Editing an antibody Fv against a DUF2922 protein

The target was a DUF2922 domain-containing protein from Bacillaceae.

Target sequence: MKTLELQFLTQDNKTVRVAVDEPAEPIDTVKVKNAMAQMLGSGVLVSSSGAALSSVKGARLIEQNITEYTLA

Starting Fv, with heavy and light chains each numbered sequentially: VH: QITLKESGPTLVKPTQTLTLTCTFSGFSRSSSLTWDSWIRQPPGKALEWLALILPGNMKANNPSLKSRLTVTKDTSKNQVVLTMTNMDPVDTATYYCARTDLLTSSEYWGQGTLVTVSS VL: DIQMTQSPSSLSTSVGDRVTITCRASQGIKKWLAWYQQKPGKAPKLLIYEASKLQSGVASRFSGSGSGTDFTFTISSLQPEDVATYFCQQYYGGSHTFGQGTKLEIK

Predicted structure:
């Protein structure tokens, strides 16, 4: 399972993460950059705690591999 | 087939709280970065943006209505919910939900639901 | 909020004519502008995004141009099915505001 994580900084310098599960691949970094710029440019987007976005921190693709063991 | 459907009451009385639900169907299991929006249109008048929400519960509300609006998203139910308090006859409008994929620029609208506010 | 001023408010012209509608933003919005068509009783339909990009499935007679504060929407040759109200929308900053609309009719 892969997750595309967009990272922003708030005006009080805390990290806000927006996660997109199972993103369409390949990741188009130009489109991601443009989307993050649009989100930042809105000026009114706030996290669930109410903090406004101030800058782009980065983006990353996270892949998690899980091996399940059945212990009967 | 991709669809959006608004559901909720079509008639409310002044001062009541309106709750509308947008249900999304037919979207791929691959998630995209989407802005889910509520827009209204009073009969014969211009469109008015109400609110948007995206993954991570990040939101924006129309400043002129800010204290009256709450938007939430339940990804497990494929739903976005708008709550609007203290309804007034001037709030009579067709309410639409819409989804914009910021990465592909695809955009989808529901058919709209007319909400009438009268005593 | 960024206000969008649309001109003209209504327009009556003939089939085959070139139609031009303008929107002016109260401050710079870069390319983050869309044009919508709305027919009576229907949801708006996105025609143009990023000021000049044609949405998939939209006829090539529709076009858009501009950046910053001044934007233009054009129908190169008006067809009968183009009778509608047209709206611009900015989706850059403050909020996602719409212009007041332009009602397009055929003489």
């Amino acid at each position: 399972m892969k997750t595309l994580e967009l990272q922003f900084l708030t005006q009080d310098n805390k990290t806000v993460r927006v996660a997109v599960d199972e993103p369409a691949e390949p990741i188009d970094t130009v489109k991601v950059k443009n989307a993050m710029a649009q989100m930042l440019g809105s000026g009114v987007l706030v996290s669930s705690s109410g903090a406004a976005l101030s800058s782009v921190k980065g983006a990353r693709l996270i892949e998690q591999n899980i091996t399940e063991y059945t212990l009967a | 087939q991709i669809t959006l459907k608004e559901s909720g009451p079509t008639l409310v009385k002044p001062t009541q709280t309106l709750t509308l639900t947008c249900t999304f169907s037919g979207f791929s299991r691959s998630s995209s970065l989407t802005w889910d929006s509520w827009i209204r249109q009073p009969p014969g008048k211009a469109l008015e943006w109400l609110a948007l929400i995206l993954p991570g519960n990040m939101k924006a509300n129309n400043p002129s209505l800010k204290s009256r609006l709450t938007v939430t998203k339940d990804t497990s139910k494929n739903q976005v919910v708008l709550t609007m308090t203290n309804m007034d006859p001037v709030d009579t409008a067709t309410y639409y939900c819409a989804r914009t994929d910021l990465l592909t620029s695809s955009e989808y609208w529901g058919q709209g639901t007319l909400v009438t506010v009268s005593s | 909020d960024i206000q969008m001023t649309q001109s003209p408010s209504s327009l009556s012209t003939s089939v085959g004519d070139r139609v031009t509608i303008t929107c002016r933003a109260s401050q710079g919005i870069k390319k983050w502008l869309a044009w919508y068509q709305q027919k009576p009783g229907k949801a708006p339909k996105l025609l143009i995004y990023e000021a000049s990009k044609l949405q998939s499935g939209v006829a090539s007679r529709f076009s858009g141009s501009g950046s910053g504060t001044d934007f233009t929407f054009t129908i190169s040759s008006l067809q009968p099915e183009d009778v509608a109200t047209y709206f611009c929308q900015q989706y850059y900053g403050g909020s996602h505001t719409f212009g007041q609309g332009t009602k397009l009719e055929i003489k």

All structures and changes in binding described here were predicted, not measured.

1. For the heavy W35E design, predicted affinity declined. The tryptophan had rested against target Q38 and M39, whereas glutamate found no steady partner, and the backbone hydrogen bonds from light Y92 and G94 to target S42 disappeared. A smaller, charged side chain was probably a poor substitute for the broad ring. The starting Fv remained the working design.

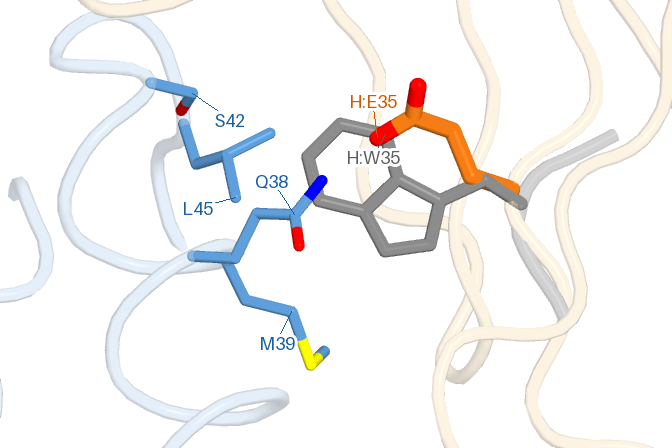
Heavy W35E is shown with the old side chain in gray, the new one in orange, and target Q38, M39, S42 and L45 in blue. Only one of the repeated predictions is pictured each time, with dashes for its possible hydrogen bonds; the description keeps to bonds found in a majority of the models.

2. Following light W32S, computed binding was essentially unaltered. Serine gave up the tryptophan's contact with target N34, and the Fv shifted, losing contacts with target L6 and Q38 while bringing heavy L52 and L54 against target V44. These changes may have offset one another. The edit was not kept.

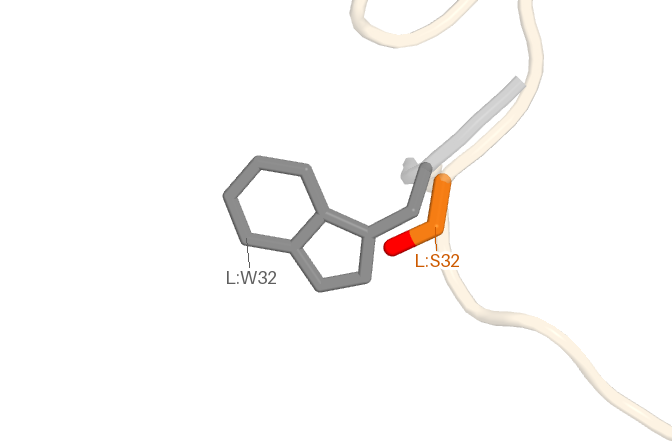
Light W32S is shown with the old binder laid onto the new pose.

3. Consider light Y92H, which greatly improved predicted binding. Tyrosine had bonded to target S42 only through its backbone. Histidine hydrogen-bonded to the backbone of target G41 and added a main-chain bond to target G43 as the Fv moved. Glycine leaves a loop's backbone accessible, which plausibly suited a compact, polar ring. This became the working design.

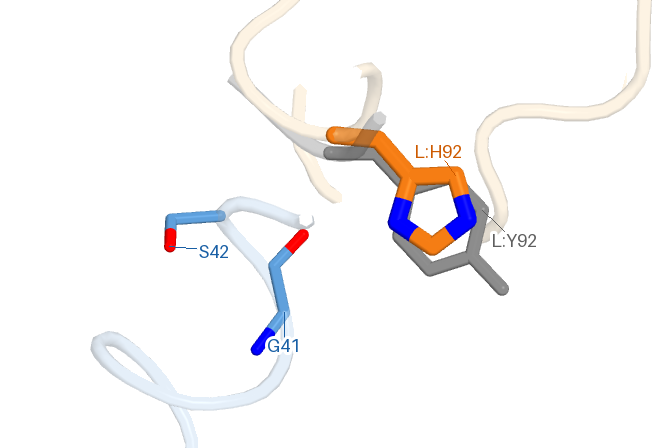
Light Y92H is shown beside target G41 and S42, with the old binder laid onto the new pose.

4. For the light Y91R design, modelled affinity rose. Both side chains only grazed target G41 and S42, so direct contacts did not explain the gain. Elsewhere, heavy L33 and W35 gained contact with target M39, although heavy R29 lost a salt bridge to target E22. The edit was carried forward.

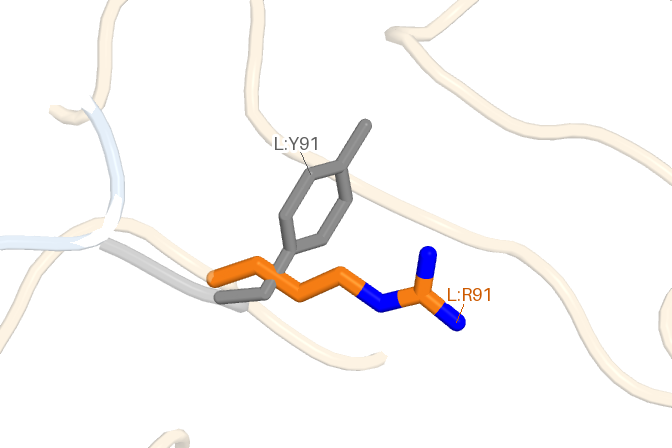
Light Y91R is shown in close-up.

5. Following heavy L102Q and light H92G together, predicted binding was reduced. Leucine had lain against A35, Q38 and M39 on the target helix, which the more polar glutamine hardly engaged. Glycine lost the histidine's hydrogen bond to target G41. Either loss could have been responsible, and neither edit was kept.

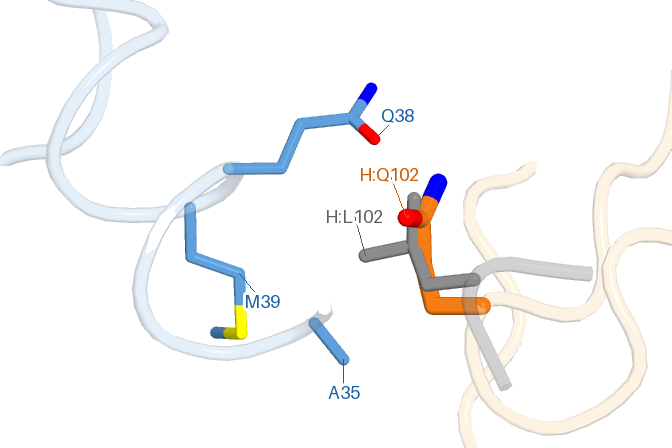
Heavy L102Q is shown with target A35, Q38 and M39.

6. Consider heavy W35E again, which this time left computed binding about level with the working design. Glutamate still made no lasting contact, giving up those of tryptophan with target M39 and S42, while heavy L103 reached target K31. The two retained light-chain edits may have made the interface less dependent on this ring, a reminder that an edit's cost can depend on its background. Tryptophan stayed.

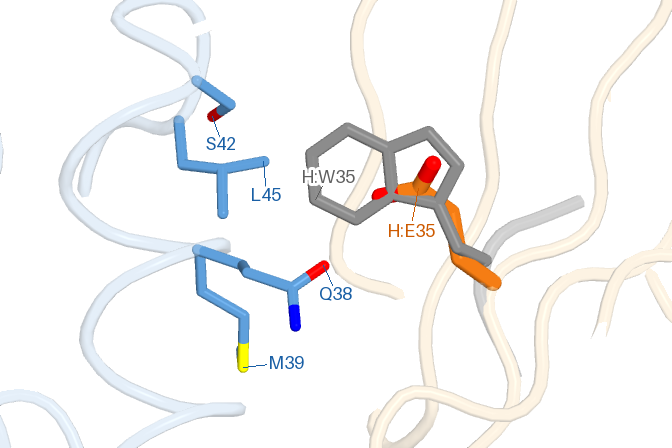
Heavy W35E is shown with target Q38, M39, S42 and L45.

7. For the design combining heavy L102F and light H92Y, predicted affinity fell sharply. Phenylalanine held on to target A35 and Q38 but lost M39, and tyrosine did not reproduce the hydrogen bond to target G41. The Fv also shifted, separating heavy L33 from target V20 and M39. Because the pair undid the histidine edit of design 3, phenylalanine could not be judged by itself. Both edits were dropped.

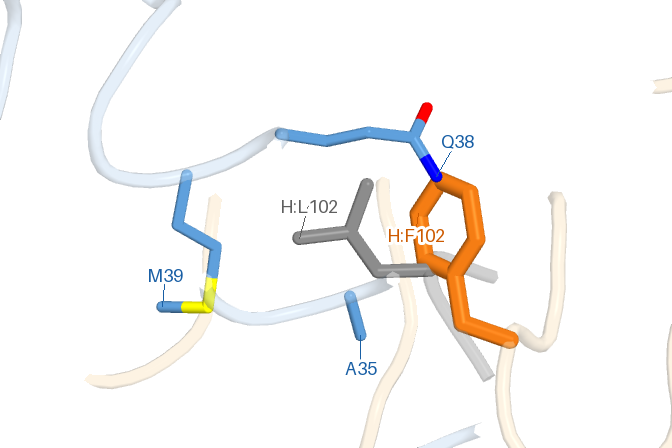
Heavy L102F is shown with target A35, Q38 and M39.

8. Following heavy S32T, modelled binding was much the same. Serine and threonine each only brushed target V20, so the added methyl group apparently found little to bury itself against. The working design kept serine.

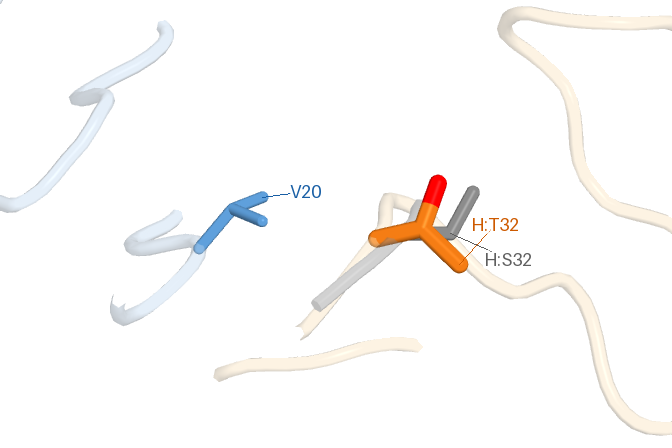
Heavy S32T is shown beside target V20.

9. Consider light H92L, which greatly weakened predicted binding. Leucine lay against target G41 and made a main-chain bond to target S42, but its hydrocarbon side chain could not replace the histidine's hydrogen bond. Light G93 and H96 also lost their bonds to the backbone of target S42, suggesting that histidine helped to position a small polar network. The edit was discarded.

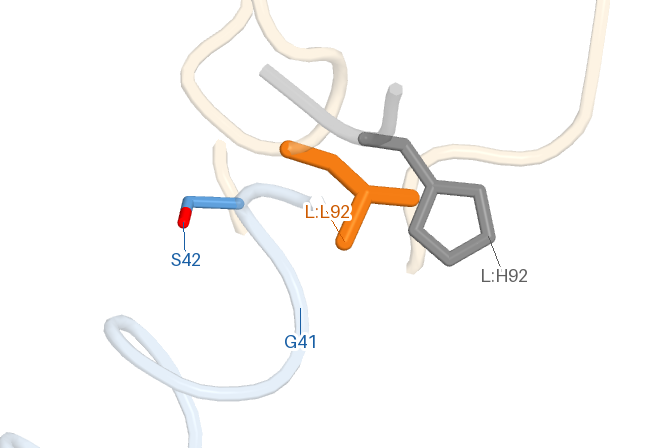
Light H92L is shown with target G41 and S42.

10. For the heavy S31G design, computed affinity held steady. Serine had touched target D21 and hydrogen-bonded to its backbone. Glycine bonded to the same residue through its own main chain, which may have made up for the missing hydroxyl. The edit was not adopted.

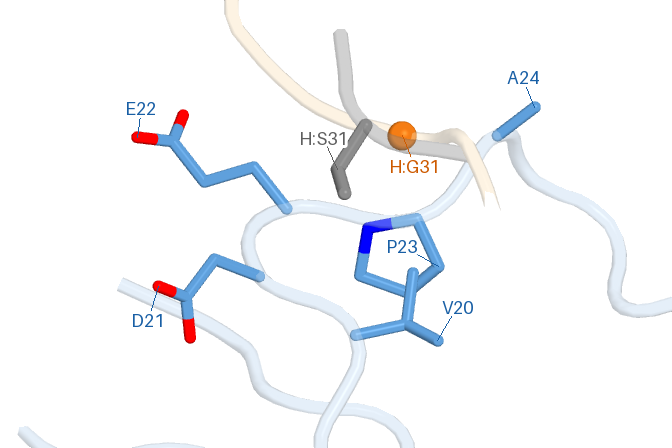
Heavy S31G is shown with target V20, D21, E22, P23 and A24.

11. Following heavy L33I and heavy S105N, predicted binding was enhanced. Isoleucine retained the leucine's contact with target L6 but not those with V20 and M39, while heavy P55 moved against target V20. Asparagine formed a hydrogen bond to target Q38, which serine had scarcely reached. A longer side chain able to donate and accept hydrogen bonds is a natural partner for glutamine, but neither edit was tested alone, so the credit could not be assigned. Both entered the working design.

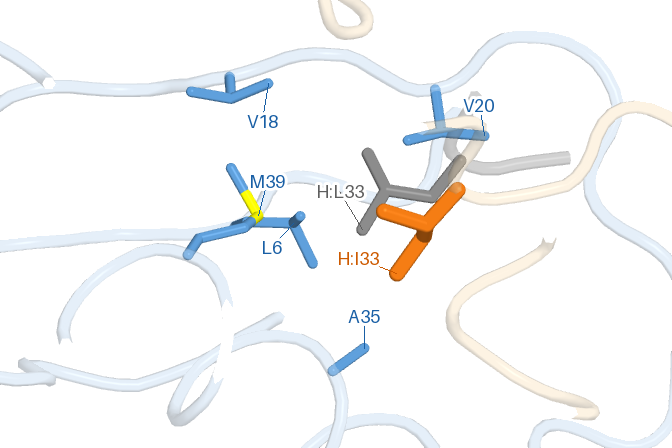
Heavy L33I is shown with target L6, V18, V20, A35 and M39.

12. Consider heavy G56L, which worsened modelled binding. Leucine settled against target V18, where glycine had made only glancing contact, and heavy I33 and L102 also gained interactions. The contacts therefore did not explain the decline. One possibility was that this binder loop needed a backbone shape that glycine adopts more easily. Glycine was retained.

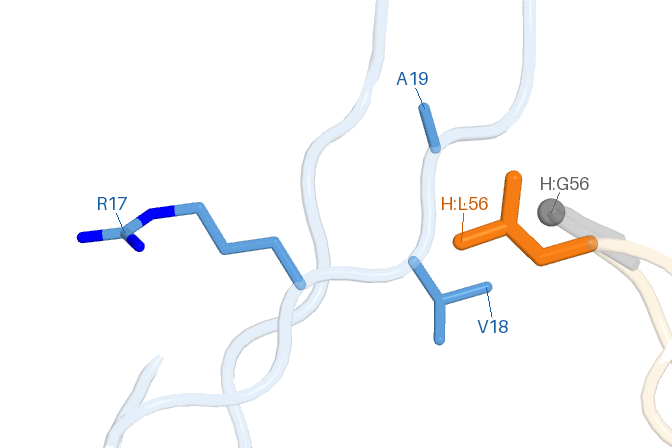
Heavy G56L is shown with target R17, V18 and A19.

13. For the heavy S32I design, predicted affinity dropped. Isoleucine, like serine, only skimmed target V20, but heavy L54 and L102 lost contact with target M39, and heavy M58 with target V18. Since the smaller threonine had been tolerated earlier, the extra bulk or missing hydroxyl may have disturbed the neighbouring loops. The edit was set aside.

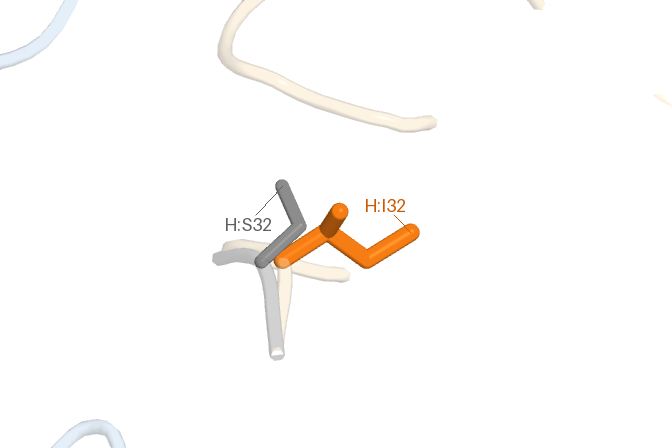
Heavy S32I is shown in close-up.

14. Following heavy I33R, computed binding was greatly reduced. Arginine lay against target V20 in place of L6, and heavy S31 lost its hydrogen bonds to the backbone of target D21 and E22. A long, charged side chain probably fitted poorly in this nonpolar patch and displaced the adjoining stretch of the binder. Isoleucine stayed.

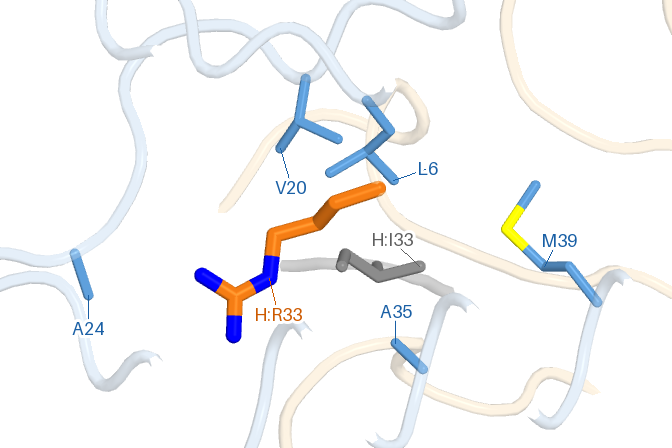
Heavy I33R is shown with target L6, V20, A24, A35 and M39.

15. Consider heavy S31D with light H92I, a pair that made predicted binding much worse. Aspartate lost the serine's bonds to target D21 and E22, perhaps repelled by those two acidic residues. Isoleucine, like leucine before it, sat against target G41 without the histidine's hydrogen bond, though it made a main-chain bond to target S42. The two effects could not be separated, and neither edit was kept.

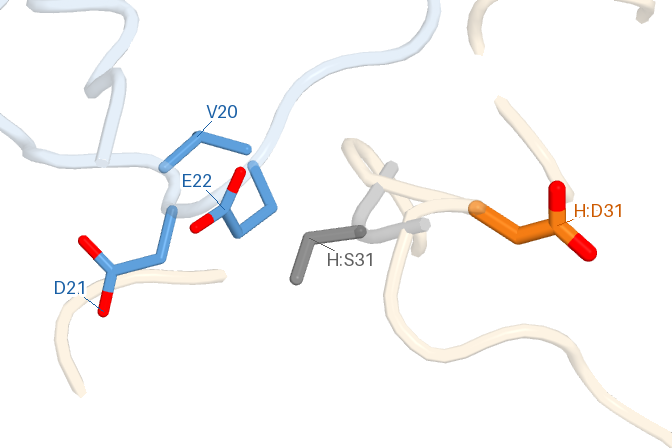
Heavy S31D is shown with target V20, D21 and E22.

16. For light H92L, now made in the updated working design, predicted affinity declined. Leucine again replaced the hydrogen bond to target G41 with simple contact, and heavy L54, P55 and M58 lost their contacts with target M39, V20 and V18, respectively. A new main-chain bond from light G93 to target G41 may have made the setback milder than in design 9. Histidine was retained.

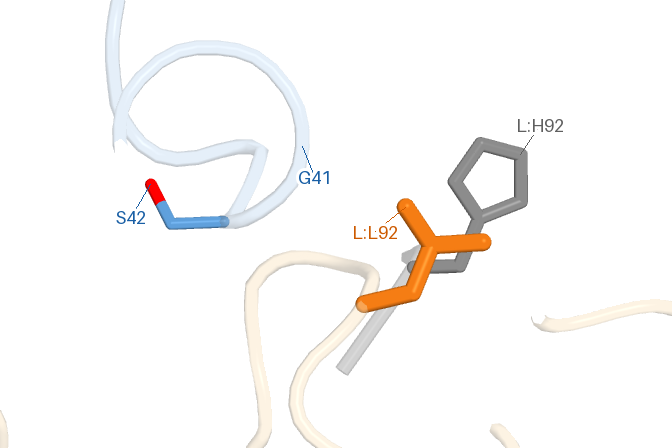
Light H92L is shown beside target G41 and S42.

The best design overall was design 11, which carried light Y92H, light Y91R, heavy L33I and heavy S105N and was predicted to bind far better than the starting Fv.

Final sequence: VH: QITLKESGPTLVKPTQTLTLTCTFSGFSRSSSITWDSWIRQPPGKALEWLALILPGNMKANNPSLKSRLTVTKDTSKNQVVLTMTNMDPVDTATYYCARTDLLTNSEYWGQGTLVTVSS VL: DIQMTQSPSSLSTSVGDRVTITCRASQGIKKWLAWYQQKPGKAPKLLIYEASKLQSGVASRFSGSGSGTDFTFTISSLQPEDVATYFCQQRHGGSHTFGQGTKLEIK

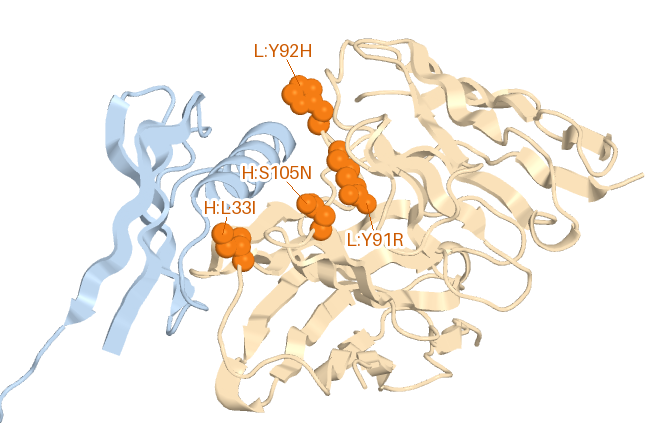
The whole final complex is shown with the target in pale blue, the binder in pale orange, and the side chains that differ from the start as orange spheres.

Against this target, the predictions most clearly favored hydrogen bonds to the backbone of G41 and S42. Histidine was preferred at light 92, supported by bonds from light G93 and H96. Tyrosine and leucine were poorer there in single edits, and the paired edits containing glycine or isoleucine also lost ground. Arginine was favored over tyrosine at light 91, without a clear direct contact to account for it.

On the target's nonpolar surface, the favored design used mostly aliphatic side chains: heavy I33 against target L6, heavy L54 and M58 around target V18, M39 and L45, and heavy L102 and L103 along the target helix. Heavy N105 supplied an amide partner for target Q38, although its benefit was seen only together with heavy I33. Small, uncharged residues suited the nearby loops, with serine or glycine at heavy 31, serine or threonine at heavy 32, and glycine at heavy 56. Tryptophan at heavy 35 mattered in the starting Fv but less so later.

The predictions argued against arginine at heavy 33, bulky aliphatic side chains at heavy 32 and 56, and, less certainly, an acidic residue facing target D21 and E22. They gave no reward for trading the hydrogen bond at light 92 for nonpolar contact.